# A nanobody against an ACT domain-containing protein

Target, an ACT domain-containing protein from a Gemmatimonadales bacterium (possibly just one domain): MHAQYTVTALTEKENSSFLRLISAMGRHRIAIESYACSTSRSGATYKHVLTVRARPEGMRRAVKQIGGYVGVLGICYRGLEENANSEKAG

Starting nanobody, numbered sequentially rather than by an antibody scheme: EVQLVESGGGLVQPGGSLRLSCAASGRTISDYIMAWFRQAPGQEREFVAGISRGDGLTLYADSVRGRFTNSRDNSKNTLYLQMNSLRAEDTAVYYCAALRSEWYGVFKNADAYDYWGQGTLVTVSS

Backbone model:
Amino acid sequence: MHAQYTVTALTEKENSSFLRLISAMGRHRIAIESYACSTSRSGATYKHVLTVRARPEGMRRAVKQIGGYVGVLGICYRGLEENANSEKAG
Amino acid sequence: EVQLVESGGGLVQPGGSLRLSCAASGRTISDYIMAWFRQAPGQEREFVAGISRGDGLTLYADSVRGRFTNSRDNSKNTLYLQMNSLRAEDTAVYYCAALRSEWYGVFKNADAYDYWGQGTLVTVSS
């Protein structure tokens, strides 16, 4: 079963960061639906925002692999279609 | 909001083991991304290990992978760092940090985290 996720990754400002993210997604059979990259407010890092479709275990494995890369400062994800009743203010 | 208190630091010989605890109060830690950082004299804080909210994935700095294990016990509202095969370069003040998040994941940059403990000193020497 596949689910939709939003993925946010913070990386050092290196062009190879994009290619490594995309390659890792492919290795874990994650379908990328959208990708945006911007410079952080500090100007020192890139913020990568993706929407993807993946099996939950594949998503977790990809995040673990990407999070271990040199130059990746952080990575997080959440379900796009999680139940709205679990959403909270704040 | 959440308050963090580290304990378990001390003096240990090279090759030894030590377990650090980070006891949380005010809120349950299951809603938090949590991490251990360390700081040696004259150096900046360094990411050691992080754990996603809930009982999610863990990430480790390359320098500690295979030697340290990060875990949480939600029933005790406590994060643990089991440190094995300790070396002199592991000497540092170890800090527990937390970020409340609806997201699963880990951040290695210290400025991502809103809540910090006071630190516990680990000294590895003969």
């Amino acid at each position: 079963m596949h689910a939709q996720y939003t993925v946010t990754a913070l990386t050092e400002k290196e062009n190879s960061s994009f290619l490594r993210l995309i390659s890792a997604m492919g290795r874990h059979r994650i379908a990328i639906e959208s990708y945006a990259c911007s410079t952080s407010r500090s100007g020192a890092t890139y913020k990568h925002v993706l929407t993807v479709r993946a099996r939950p275990e594949g998503m977790r494995r990809a995040v673990k692999q990407i999070g271990g890369y040199v130059g990746v400062l952080g990575i997080c994800y959440r379900g796009l279609e999680e139940n709205a009743n679990s959403e909270k203010a704040g | 909001e959440v308050q963090l208190v580290e304990s378990g630091g001390g003096l240990v010989q090279p090759g030894g083991s030590l377990r650090l605890s980070c006891a949380a109060s005010g809120r349950t830690i299951s809603d938090y991304i949590m991490a251990w950082f360390r700081q040696a004299p004259g150096q900046e804080r360094e990411f050691v290990a992080g754990i996603s909210r809930g009982d999610g994935l863990t990430l480790y700095a390359d320098s500690v992978r295979g030697r340290f294990t990060n875990s949480r016990d939600n029933s005790k509202n406590t994060l643990y760092l089991q440190m094995n095969s300790l070396r002199a370069e592991d000497t540092a003040v170890y800090y527990c940090a937390a970020l409340r998040s609806e997201w699963y994941g880990v951040f290695k940059n210290a400025d991502a985290y809103d809540y910090w403990g006071q630190g516990t000193l680990v000294t590895v020497s003969s």

The target site combines a helix (R60, V63, K64, G67, G68), a strand running from L73 to R78, and nearby residues such as T6 and V72. The binder starts with CDR2 against the helix and CDR3 along the strand. All structures here are models, and every outcome is a prediction drawn from them, not a measurement. Each mutant is made from, and compared with, the best design so far, called the reference.

## CDR2 beside the helix

T to E at position 58 is predicted to be beneficial. Both side chains only graze target K64, so the gain cannot be assigned to a salt bridge. Binder D55 does acquire a hydrogen bond to target Y77, which may contribute. This mutant becomes the reference.

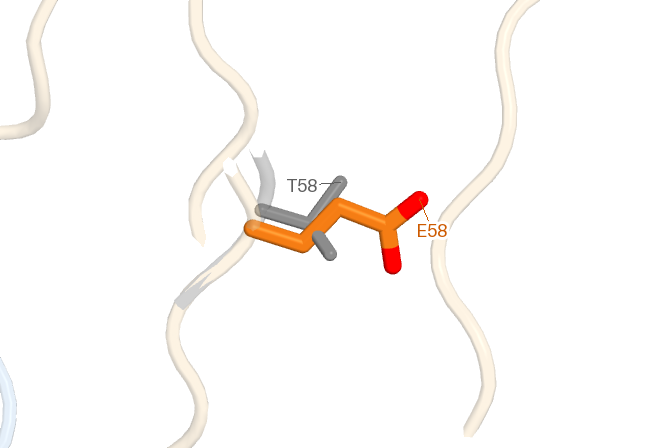
T to E at position 58, with no target residue near enough to draw; close-ups show old side chains in gray, new ones in orange and target residues in blue. Dashes in these pictures mark polar contacts in a single prediction; the text goes by what most predictions agree on, which may be fewer bonds.

## CDR3 along the strand

G to M at position 105 is predicted to be strongly deleterious. The glycine lightly brushes target I75 and C76, while the mutant cannot be placed on the target with confidence. There may be no room for a side chain, so glycine stays.

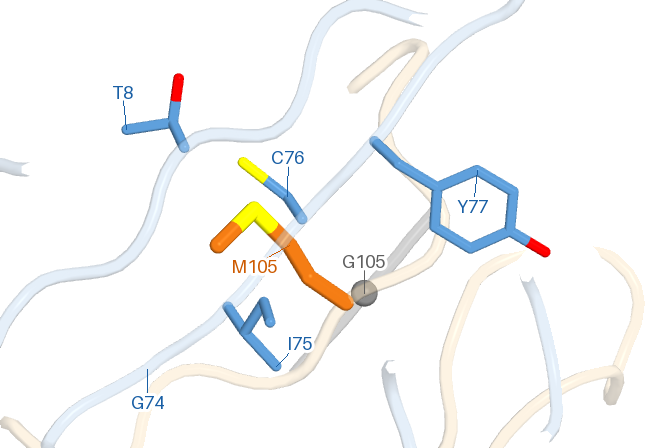
G to M at position 105, overlaid on the reference pose, with target T8 and G74 to Y77.

For Y to D at position 104, the prediction is strongly deleterious. The backbone hydrogen bond to target Y77 survives, but the ring's packing against Y77 disappears, as does the bond from binder D55. Backbone pairing alone appears insufficient, and tyrosine is retained.

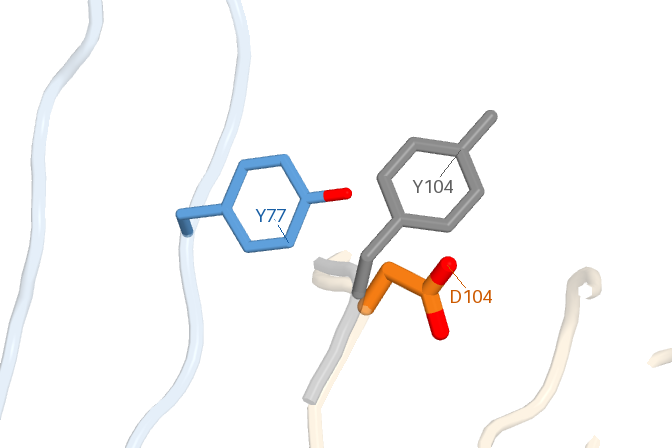
Y to D at position 104, beside target Y77.

G to F at position 105 is also predicted to be strongly deleterious and is dropped. The light contact with target I75 and C76 again gives way to an uncertain pose. A rigid ring seems to fit no better than a flexible chain.

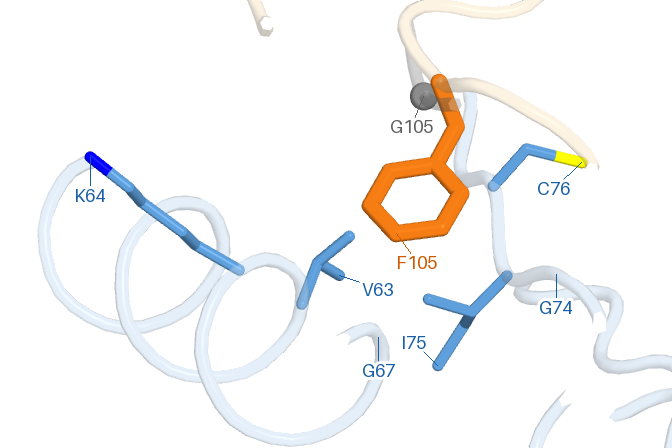
G to F at position 105, with target V63, K64, G67 and G74 to C76.

D to S at position 114 comes out neutral in the prediction. Neither residue makes lasting contact with the target, which probably explains why the charge is dispensable. The reference is unchanged.

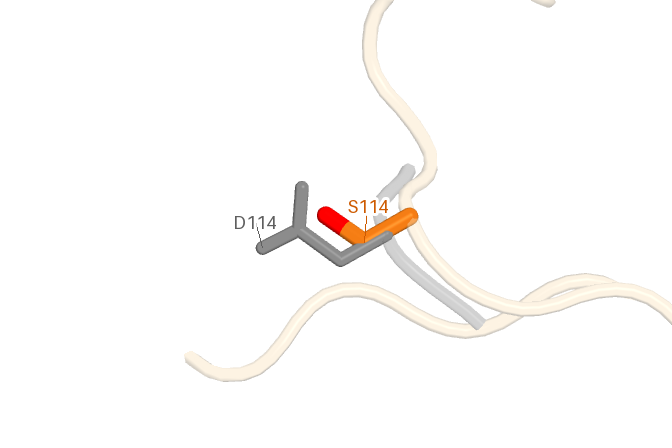
D to S at position 114, with no target residue close enough to show.

V to L at position 106 is likewise predicted to be neutral. Both residues hydrogen-bond to target I75 backbone to backbone, which needs no particular side chain. Binder L59 picks up packing against target G68 without an evident payoff, and valine stays.

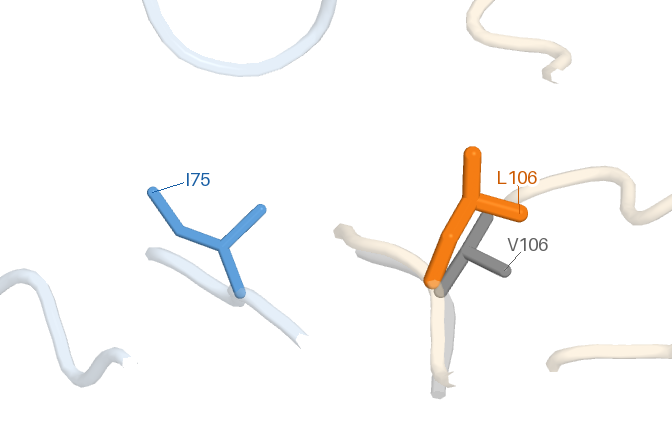
V to L at position 106, next to target I75.

A strongly deleterious effect is predicted for F to M at position 107. Phenylalanine rests on target G74 and C76, whereas methionine finds no stable contact. The pose moves, and binder K108 stops packing against target L73. Methionine may be too flexible to seat the loop, and it is not kept.

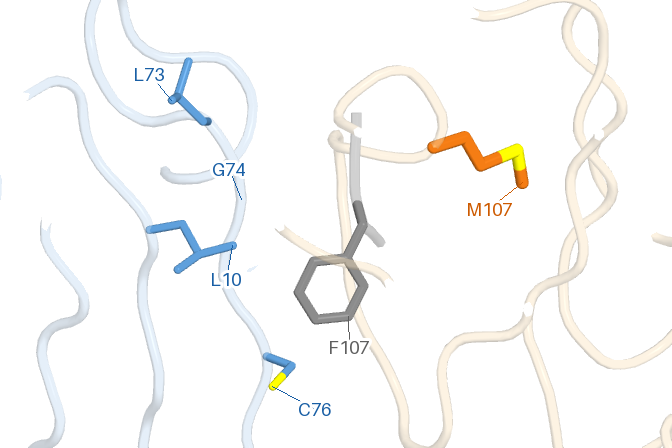
F to M at position 107, with target L10, L73, G74 and C76.

W to E at position 103 is predicted to be deleterious. Tryptophan spans target T6, C76, Y77 and R78, while glutamate loses T6 and forms no salt bridge with R78. Broad coverage seems more useful here than a complementary charge, so tryptophan remains.

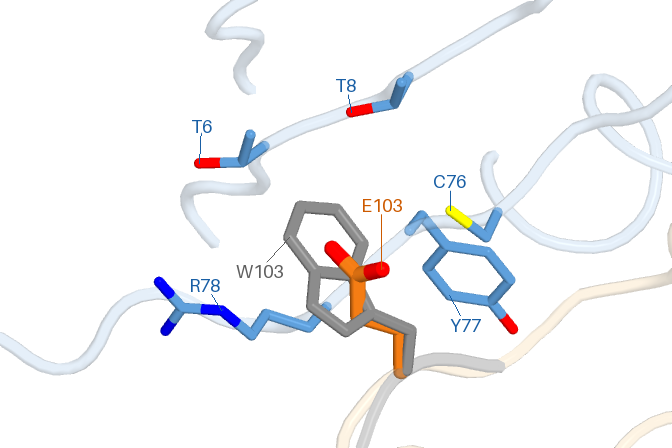
W to E at position 103, with target T6, T8 and C76 to R78.

## The flanks of the strand pairing

Combining L to Y at position 59 with E to D at position 102 is predicted to be deleterious. Tyrosine keeps leucine's packing on target G67, adds K64 and hydrogen-bonds to the V63 backbone. Meanwhile, the shorter aspartate gives up glutamate's hydrogen bond to target S86 in this comparison and only skims R78. Either replacement could be responsible, and neither is adopted.

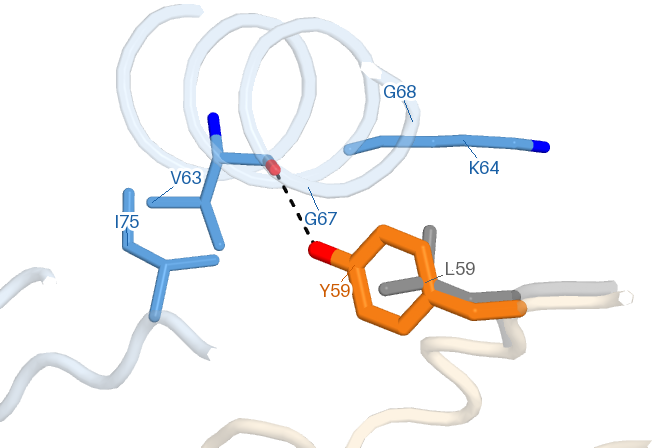
L to Y at position 59, with target V63, K64, G67, G68 and I75.

Together, F to I at position 107 and N to S at position 109 are predicted to be beneficial. Isoleucine keeps the packing on target C76 but not G74. Where asparagine only grazed target L10 and L73, serine forms a backbone-to-backbone hydrogen bond with L73, and binder L59 gains packing on target G68. Branched isoleucine may supply a stiffness that methionine lacks, but the credit cannot be divided between the replacements. Both enter the reference.

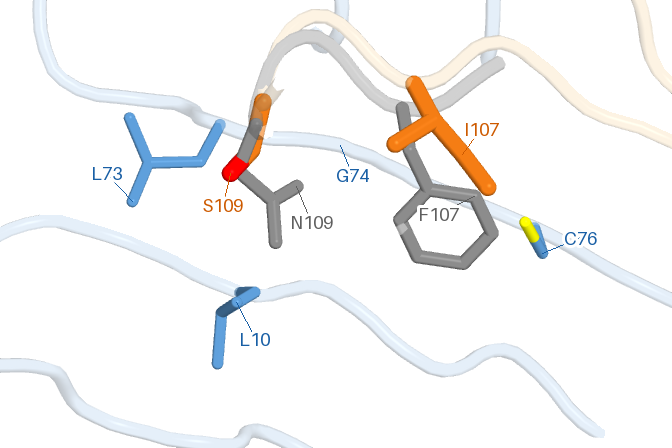
F to I at position 107 and N to S at position 109, with target L10, L73, G74 and C76.

E to Q at position 102 is predicted to be neutral and is left out. Glutamate, modeled here in a salt bridge with target R78, gives way to a side chain that just brushes R78 and E87. That bridge comes and goes between models, so it probably contributes little.

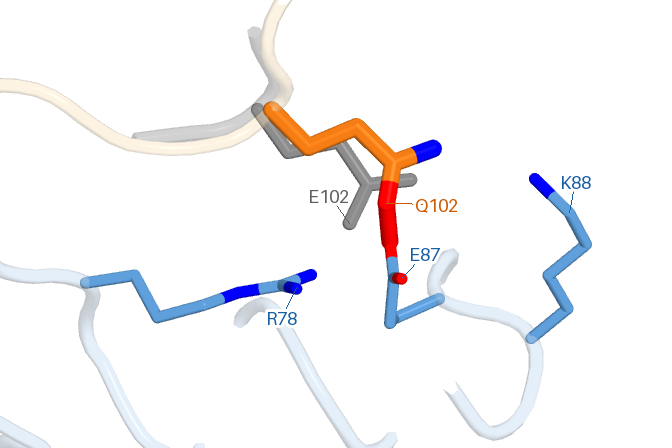
E to Q at position 102, near target R78, E87 and K88.

## The CDR3 core and its edge

Y to F at position 104 also gives a neutral prediction. Both the backbone hydrogen bond and the packing with target Y77 persist. Taken with the aspartate mutant, this suggests that the ring matters and the hydroxyl does not. The reference keeps tyrosine.

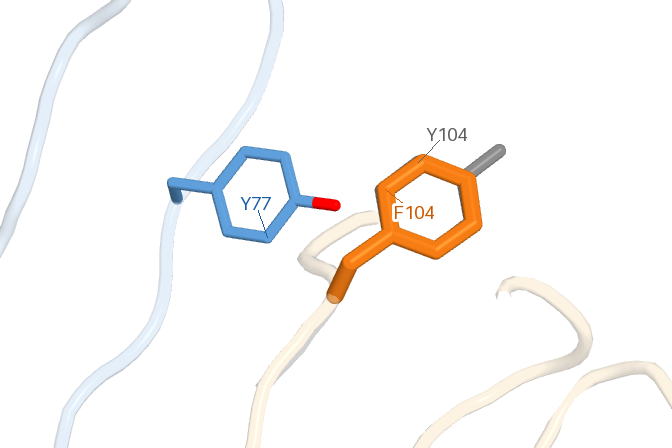
Y to F at position 104, against target Y77.

V to F at position 106 is predicted to be beneficial. The backbone bond to target I75 holds, and the ring now reaches V63 on the target helix, a hydrophobic contact that neither valine nor leucine makes. Binder E58 also gains a backbone hydrogen bond to target K64. These gains apparently outweigh losing the packing of binder L59 on target G68 and the bond from binder S109 to target L73. This is the new reference.

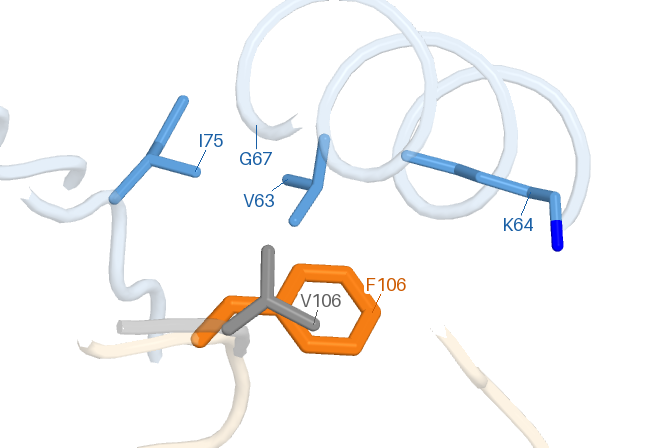
V to F at position 106, with target V63, K64, G67 and I75.

G to L at position 105 is predicted to be strongly deleterious. Glycine lies lightly against target V63 and I75 to Y77, but leucine yields no reliable pose and is discarded. As with methionine and phenylalanine, the likely cause is crowding or a backbone shape that needs glycine.

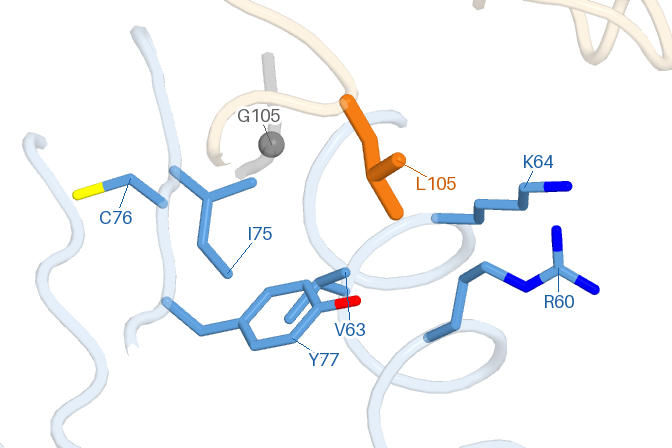
G to L at position 105, with target R60, V63, K64 and I75 to Y77.

The predicted effect of E to S at position 102 is neutral. Glutamate now only grazes target R78 and N83, while serine hydrogen-bonds to R78. A bond at this edge may do little more than replace one to water, and glutamate stays.

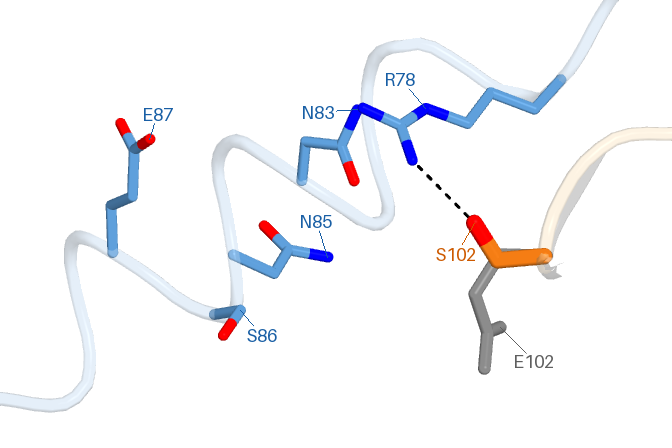
E to S at position 102, near target R78, N83 and N85 to E87.

K to W at position 108 is predicted to be strongly deleterious. Lysine hydrogen-bonds to the backbone of target G67, Y69 and V72, and both pairs with and packs against L73. Tryptophan packs on target G67 and V72 to G74 but makes none of those bonds. Binder D55 also loses target Y77, and binder L57 loses target V63. Lysine is retained, its amine probably suiting the carbonyl oxygens at the helix end in a way bulk cannot.

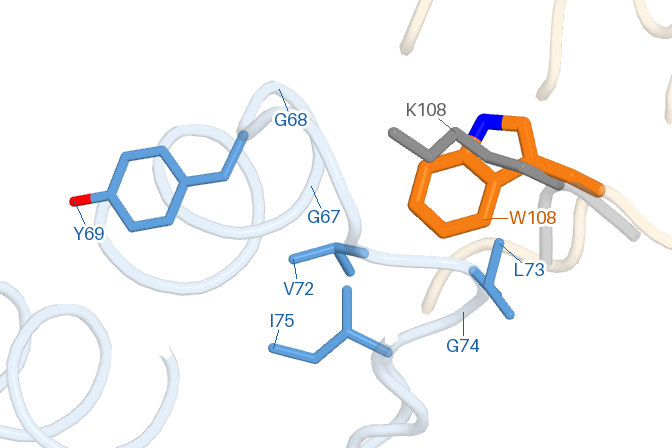
K to W at position 108, with target G67 to Y69 and V72 to I75.

F to Y at position 106 is predicted to be neutral. The ring keeps target V63 and adds K64, and the I75 backbone bond remains. Binder L57 trades target V63 for K64, and binder D55 loses its bond to target Y77. The changes may simply cancel, and phenylalanine stays.

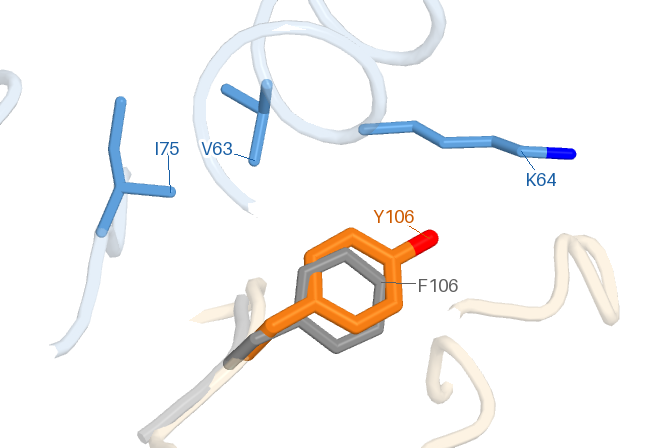
F to Y at position 106, with target V63, K64 and I75.

E to R at position 102 is predicted to be neutral and is not taken forward. Glutamate's glancing contact with target R78 and N83 is replaced by a positive charge close to R78. Tolerance of like charges suggests that this position hardly supports the interface.

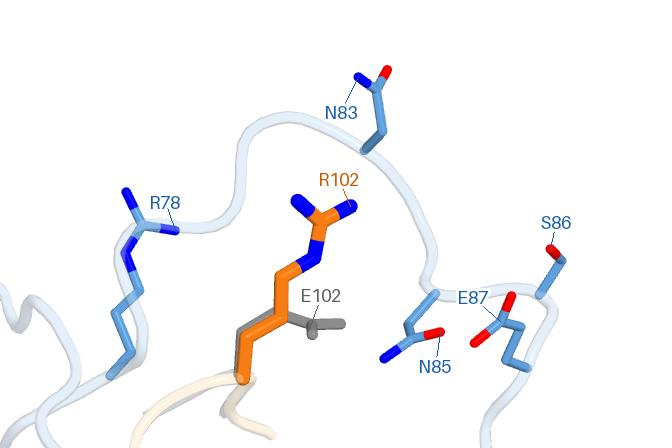
E to R at position 102, near target R78, N83 and N85 to E87.

## The whole interface

The best design carries E58, F106, I107 and S109. It is predicted to bind far better than the starting nanobody, with a confidently modeled interface.

Final sequence: EVQLVESGGGLVQPGGSLRLSCAASGRTISDYIMAWFRQAPGQEREFVAGISRGDGLELYADSVRGRFTNSRDNSKNTLYLQMNSLRAEDTAVYYCAALRSEWYGFIKSADAYDYWGQGTLVTVSS

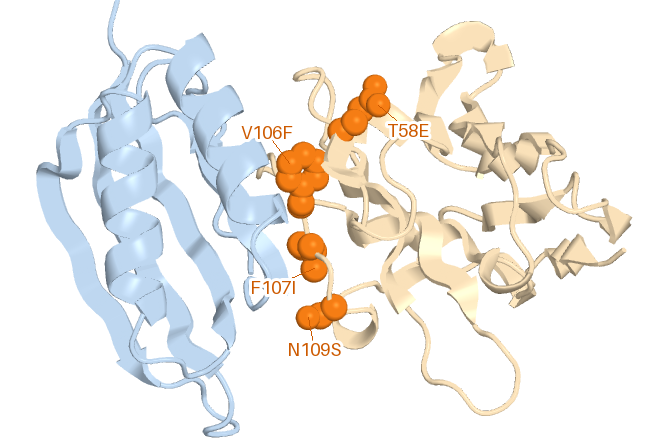
The final complex, with the target in pale blue, the binder in pale orange and side chains that differ from the start as orange spheres.

The predictions favor a CDR3 that pairs its backbone with the target strand, through binder positions 104, 106 and 108 to target Y77, I75 and L73. Around that pairing, they favor a broad tryptophan at 103, an aromatic ring at 104, glycine at 105 and an aromatic at 106 that reaches target V63. Position 107 suits a stiff hydrophobic residue on target C76, with isoleucine tested only alongside S109, and 108 suits lysine bonding to the target backbone. In the binder's CDR2, L57 and L59 cover the helix, D55 bonds to target Y77, and glutamate is preferred to threonine at 58.

Binder positions 102 and 114 look permissive. The models argue against bulk at 105, acidic residues at 103 or 104, methionine at 107, tryptophan at 108, and the combination of Y59 with D102.